A minibinder for a bacterial guanylate kinase-like domain

A phenylalanine sits on a loop of our target, a bacterial guanylate kinase-like domain-containing protein, amid a surface rich in charged side chains. What should an 83-residue minibinder offer such a site?

The target sequence: MIISFSGPSGIGKGFIKERLLQLYPDIQELVWYTTRTLRPNEQGSNRIQVSLSEFNQSVELGKLTLVQDLFGHRYGLKKEDLVTSSGIKLTELHPANLVEALKINPKIFAIGLVTSDLSLLRKRLTVVRKTESEAEIEKRVTKAKSEIEIILQHRSFYASVIEITEAEEDQVFNKVHAILQSQIKPKGGKNETRNTSW

The starting binder: MTAEEQRFEAFEADKEDNFIDGLLEDELEYVQQGQYDAVSDASYLIILAFYEKYKEFFDEVEQAYMEDSLAKYAAYRAEQAAQ

Predicted complex (target, then binder):
Amino acid sequence: MIISFSGPSGIGKGFIKERLLQLYPDIQELVWYTTRTLRPNEQGSNRIQVSLSEFNQSVELGKLTLVQDLFGHRYGLKKEDLVTSSGIKLTELHPANLVEALKINPKIFAIGLVTSDLSLLRKRLTVVRKTESEAEIEKRVTKAKSEIEIILQHRSFYASVIEITEAEEDQVFNKVHAILQSQIKPKGGKNETRNTSW
Amino acid sequence: MTAEEQRFEAFEADKEDNFIDGLLEDELEYVQQGQYDAVSDASYLIILAFYEKYKEFFDEVEQAYMEDSLAKYAAYRAEQAAQ
């Protein structure tokens, strides 16, 4: 099963993902393939390096999809990982990318995180972005509002759209976890990584 | 945790917030396509500040891409000012 998060900057997607990975050792992130050389601290991360030639060939053959460019490097998901997965995989997808991903796997369990209280986002962004002016923070809040509207316009693509009203990250996590627990609990997804040694 | 590890975590969080969730990646793409009127001065300044703050975490390819993009937009703005 693939669980995907969408939500604006400051809503807490990263914190929720991090807590889920800590609580459920058998849950893994989807792996992004990249042309960027991995840093030493990225061992065992959700990244695999490939050459630019191999990347482009894999895209041409339809093996890599959801291609994005960032800072002159290319990033993509392996199409096989979207259609065939054992256990539970986490990813974060912008609403536009989610629509494309759902054409590949309609069973993605998509969660949209939204808020009507934009002061929550402003507060979090102000703490993180201390070097930015109030006008720059408000521009980010305006972009966040637009992303929320896009999520709401695509509400039917989400298994759940969760209203975040809590300022405390643990309370946000508990609200999201309660919804996911009903999906994970019946399958006993708390097993450790399968060891095949005899 | 070392100060370098803390700065790297801040870089990753700010990258996610600004370029992935905040969609500033699209504005860099507009610059690379020569679509400068689709880029705002405020977004340019955010991109510049981010790059200067975290430059040590960009590899040679990334630094070249960022410097090229920022220089292209700055040249466009200089041309607009000169008429």

Every structure and every effect on binding described here comes from computation, and none from experiment. Each round makes a mutation in the parent sequence, the best binder so far.

What does Asp59Leu do to a binder loop? The starting design has no reliable placement on the target, so Asp59 has no known partners. The mutation is predicted to be damaging. The variant cannot be placed either, leaving no contacts to explain why.

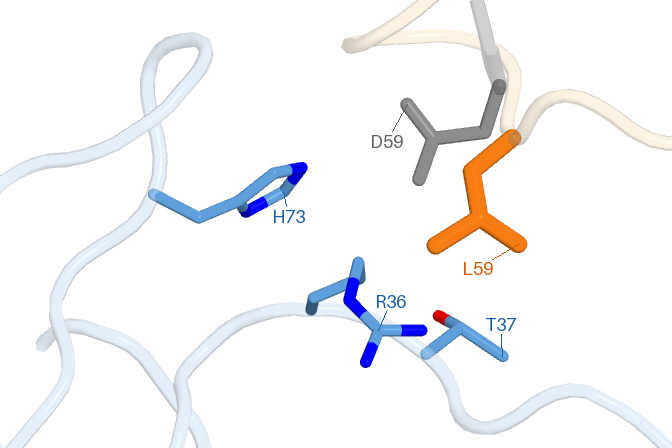
Asp59Leu near the target's Arg36, Thr37 and His73, with the old side chain gray, the new one orange and target residues blue. Only one of the repeated predictions is pictured each time, with dashes for its possible hydrogen bonds; some don't hold up in repeat predictions, and the text doesn't count them.

What about Phe50Tyr, which adds a hydroxyl to a ring in the binder's third helix? The partners of Phe50 are likewise unknown. This change is predicted to be damaging, and with the complex still uncertain, the cause is open.

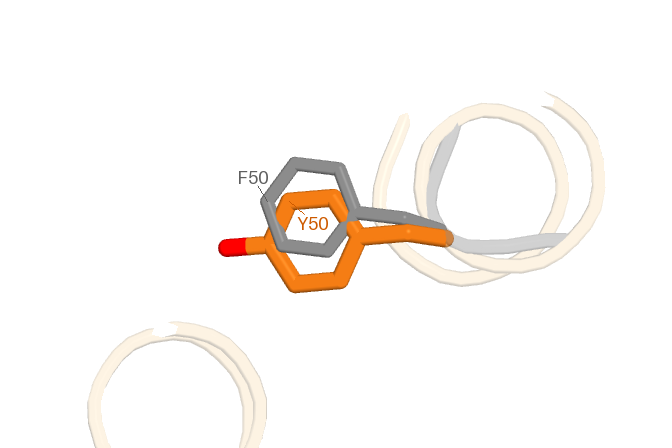
Phe50Tyr, with no target residue close enough to be drawn.

How does the binder's first helix take Glu16Pro? Glu16 has no assignable contacts yet. The prediction is that proline is damaging. No dependable complex emerges; proline lacks the backbone NH for helical hydrogen bonding, so it may disturb the helix.

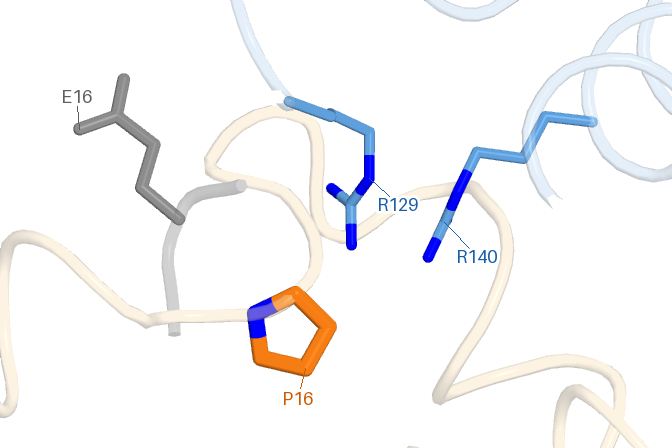
Glu16Pro near the target's Arg129 and Arg140.

What happens when Glu25Gln removes a charge from the second helix? Again, the old residue's partners are unknown. The mutation is predicted to be advantageous, and it enters the parent sequence. The binder now docks convincingly, with Gln25 resting against the target's Asp69 and Leu70 and hydrogen bonding to the backbone of Phe71. Glutamate was probably repelled by Asp69.

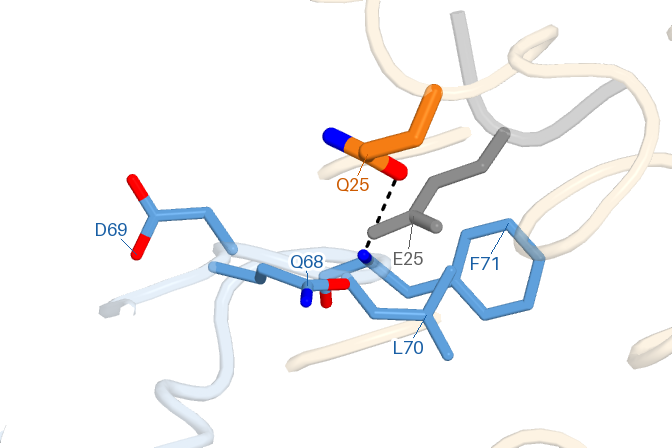
Glu25Gln beside the target's Gln68, Asp69, Leu70 and Phe71.

How does a large aromatic ring fare in Asp14Trp? In the first helix, Asp14 leans on the target's Arg129 and forms salt bridges with Arg129 and Arg140, though it also lies near the like-charged Glu132. Tryptophan is predicted to be damaging. The docking becomes uncertain, plausibly because a bulky neutral ring offers this charged patch no complementary charge.

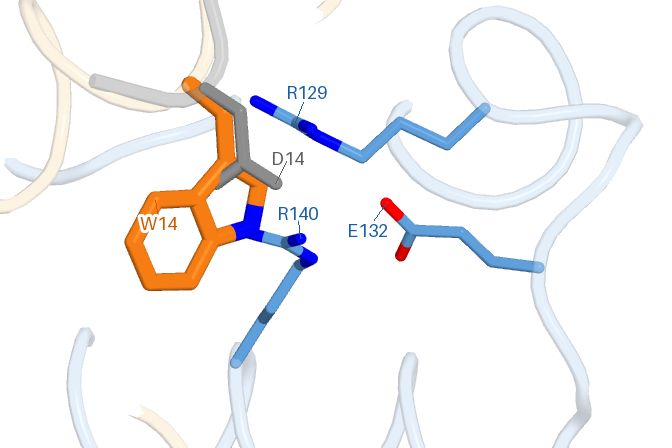
Asp14Trp among the target's Arg129, Glu132 and Arg140.

Does length matter in Glu12Asp, where the charge stays the same? Glu12, also in the first helix, makes a salt bridge with the target's Arg39. The shortening is predicted to be severely damaging, and the binder loses its defined position. Aspartate may fall short of the arginine, and it favors helices less than glutamate does.

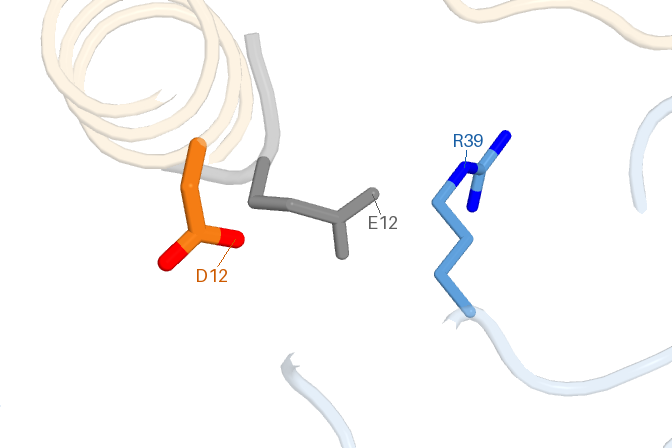
Glu12Asp beside the target's Arg39.

What follows a charge reversal, Glu62Arg, in the fourth helix? Glu62 lies against the target's Phe71 and His73. Here the predicted effect is very damaging, with no trustworthy complex remaining. Arginine may fit poorly against these rings, or be repelled by the target's nearby Arg36 and Arg74.

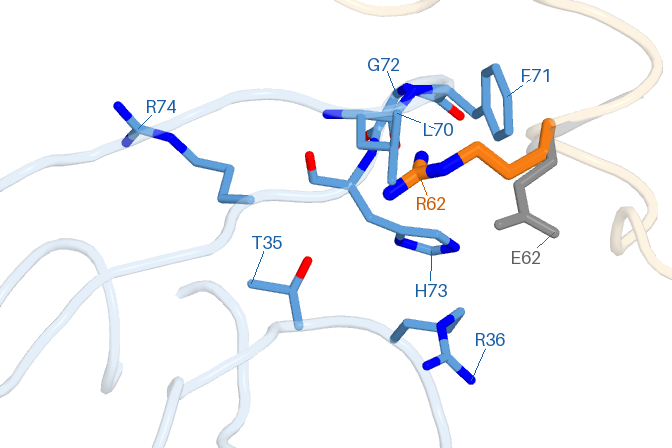
Glu62Arg near the target's Arg36, Phe71, His73 and Arg74.

Can one hydrophobic side chain stand in for another, as in Leu28Met? From the second helix, Leu28 presses on the target's Phe71. The swap is predicted to be highly damaging, and the variant has no clear placement. Branched leucine perhaps cradles the ring better than flexible methionine can.

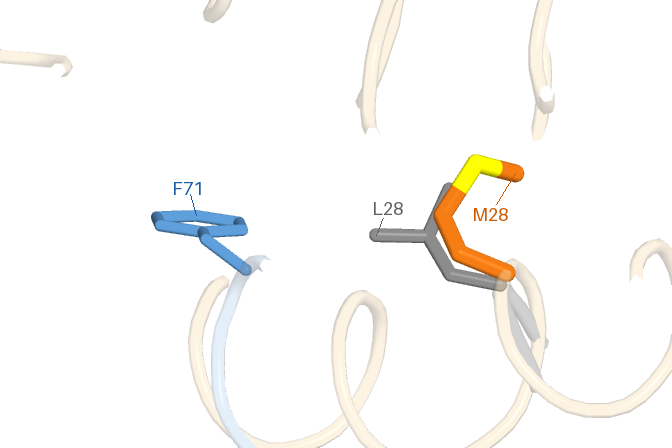
Leu28Met beside the target's Phe71.

What does trimming a side chain with Gln25Ala tell us? Gln25 touches the target's Asp69 and Leu70 and hydrogen bonds to the Phe71 backbone. Alanine is predicted to be tolerated, with essentially no change, and the parent sequence keeps glutamine. Ala25 only grazes Leu70. Elsewhere, the binder's Phe8 meets the target's Glu42, and the binder's Glu29 no longer sits close to Asp69. Since alanine does about as well, glutamine's benefit probably came from removing the negative charge more than from its hydrogen bond.

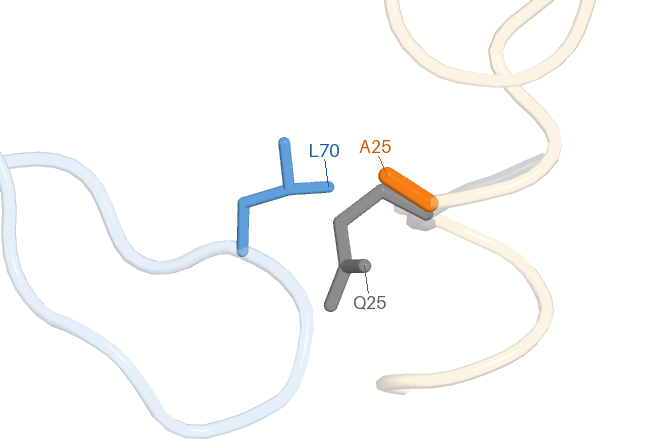
Gln25Ala beside the target's Leu70.

What if Phe19Met trades a ring for a chain? Phe19, in the first helix, nestles against the target's Leu70 and Phe71. Methionine is predicted to be strongly damaging. No convincing arrangement survives, suggesting that this hydrophobic patch needs the broad, rigid face of a ring.

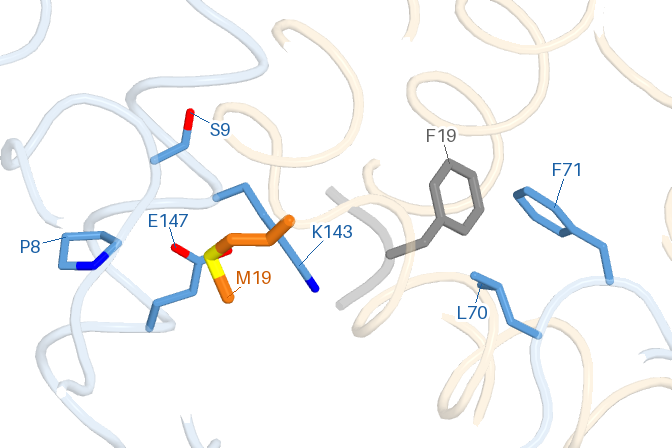
Phe19Met near the target's Pro8, Ser9, Leu70 and Phe71.

How does Asp17Asn compare, with a similar shape and no charge? Asp17 reaches from the first helix to form a salt bridge with the target's Arg129. The amide is predicted to be very damaging, and the complex becomes ill defined. The likely cause is the lost attraction to the arginine.

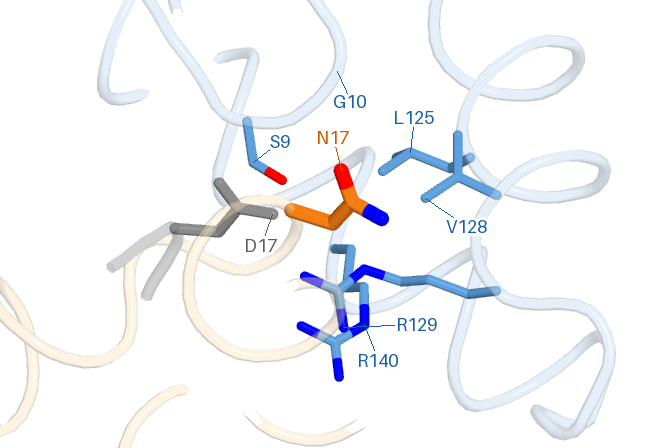
Asp17Asn near the target's Ser9, Arg129 and Arg140.

And the same exchange in a loop, Asp59Asn? With the binder docked, we can now see Asp59 hydrogen bonding to the target's His73. This mutation is predicted to be severely damaging and leaves the docking unresolved. Neither asparagine nor the earlier leucine carries a charge, so the carboxylate may matter, as a stronger hydrogen bond acceptor or through attraction to the target's nearby Arg36.

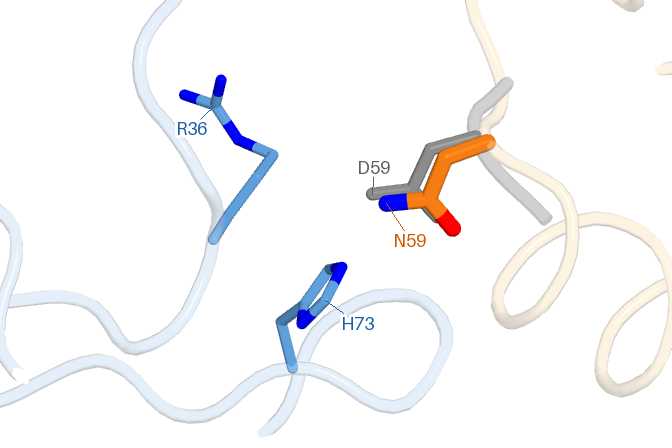
Asp59Asn near the target's Arg36 and His73.

What does the opposite charge do in Asp14Arg? Recall that Asp14 pairs with the target's Arg129 and Arg140 while sitting close to Glu132. Arginine is predicted to be highly advantageous, and it joins Gln25 in the parent sequence. Arg14 lies along the target's Glu132 and Glu136 and forms salt bridges with them, although the like-charged Arg140 remains near. The binder's other contacts shift too: Asp17 settles against Arg140, Asn18 meets Phe71, Phe19 exchanges Phe71 for Trp32, and Ile20 leaves Leu70. The gain plausibly comes from engaging the target's glutamates, which neutral tryptophan could not pair with, while Asp17 serves the target's arginines.

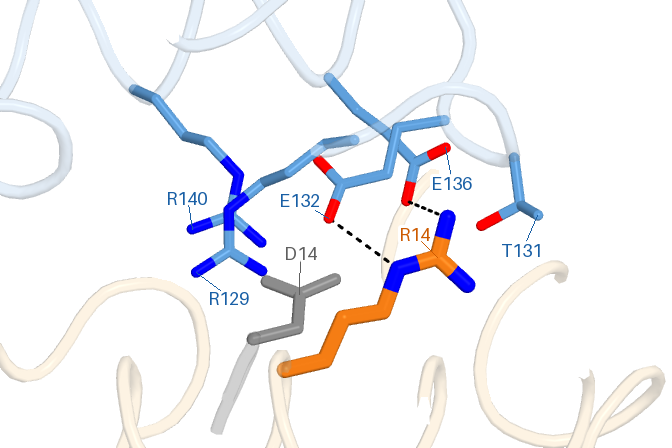
Asp14Arg among the target's Arg129, Glu132, Glu136 and Arg140.

Where does a small hydroxyl side chain leave us in Asp17Ser? Asp17 now forms salt bridges with the target's Arg129 and Arg140 and rests against the latter. Serine is predicted to be strongly damaging. Its remaining link is a backbone hydrogen bond to Arg140. The binder's Asn18 loses the target's Phe71, while Phe19 returns to that ring and gives up Trp32 and a backbone hydrogen bond to Gln68. Together with asparagine, this points to a need for negative charge at position 17.

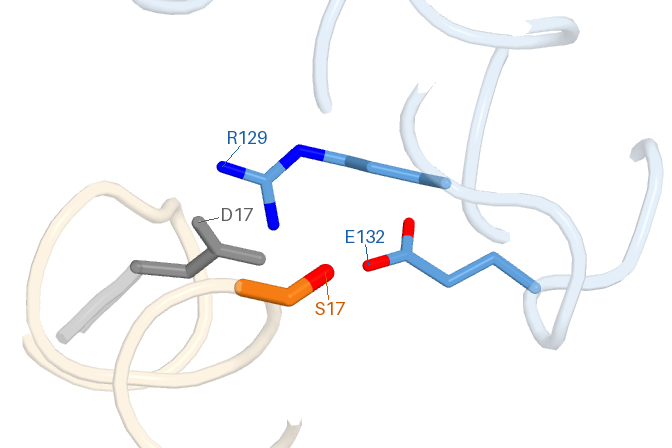
Asp17Ser near the target's Arg129 and Glu132.

What happens when Glu62Asp keeps the charge and shortens the chain? Glu62 still rests on the target's Phe71 and His73. The computed outcome is very damaging, with no reliable docking. Aspartate and arginine both fare badly here, so charge alone seems insufficient; glutamate's length probably suits the rings as well.

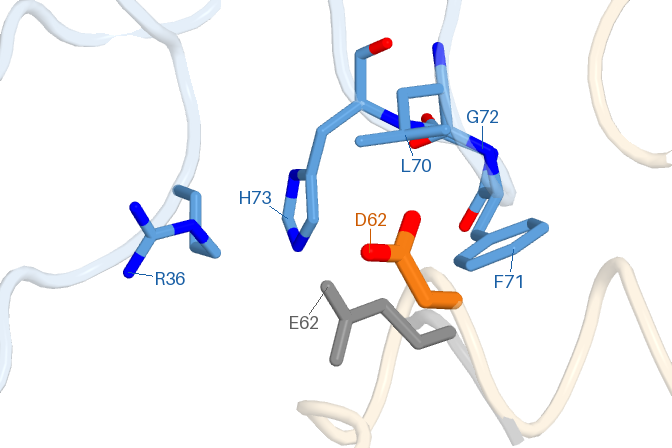
Glu62Asp near the target's Arg36, Phe71 and His73.

What about lengthening an acid with Asp21Glu? At the end of the first helix, Asp21 hydrogen bonds to the backbone of the target's Ser9 and forms a salt bridge with Lys13, close to the like-charged Glu147. Lengthening is predicted to be severely damaging, and the binder's position becomes uncertain. An extra methylene may push the carboxylate past its partners or toward Glu147.

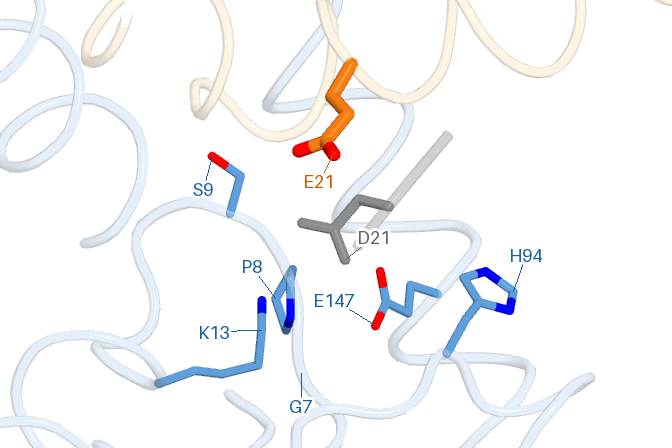
Asp21Glu near the target's Ser9, Lys13 and Glu147.

The best design overall is Asp14Arg+Glu25Gln, with a confidently modelled interface and a large predicted advantage over the start.

Its sequence: MTAEEQRFEAFEARKEDNFIDGLLQDELEYVQQGQYDAVSDASYLIILAFYEKYKEFFDEVEQAYMEDSLAKYAAYRAEQAAQ

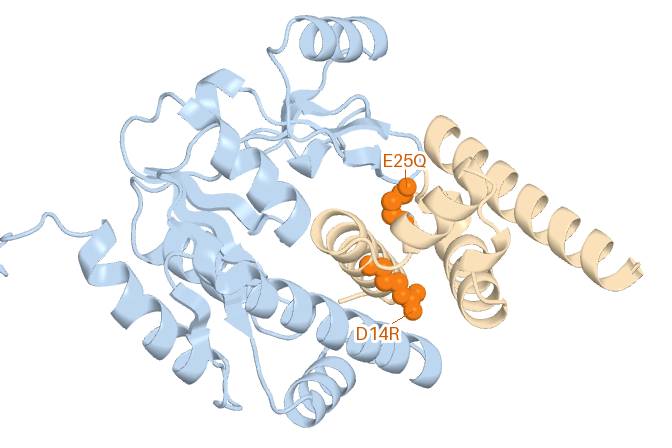
The final complex, with the target pale blue, the binder pale orange and the side chains that differ from the start as orange spheres.

So what does this target want? The predictions favor a close-fitting, largely hydrophobic surround for its Phe71, supplied by binder residues including Leu28, Phe50, Phe58, Glu62, Tyr65 and Met66. They also favor an aromatic ring at binder position 19, which in the final model meets the target's Trp32, Arg47, Gln68, Leu70 and Tyr75.

Around these contacts, they favor charges matched to local partners. Binder position 14 does best with arginine, facing the target's Glu132 and Glu136, and position 25 with a neutral residue beside the target's Asp69. The preferred binder acids are Glu12 for the target's Arg39, Asp17 for Arg129 and Arg140, Asp21 for Ser9 and Lys13, and Asp59 for His73.

The predictions argue against neutralizing the binder's Asp17 or Asp59, changing the length of its acids at 12, 21 or 62, and putting methionine at 19 or 28. They also disfavor tryptophan at 14, arginine at 62 and, less informatively, proline at 16 and tyrosine at 50. On this surface, even a single methylene is predicted to matter.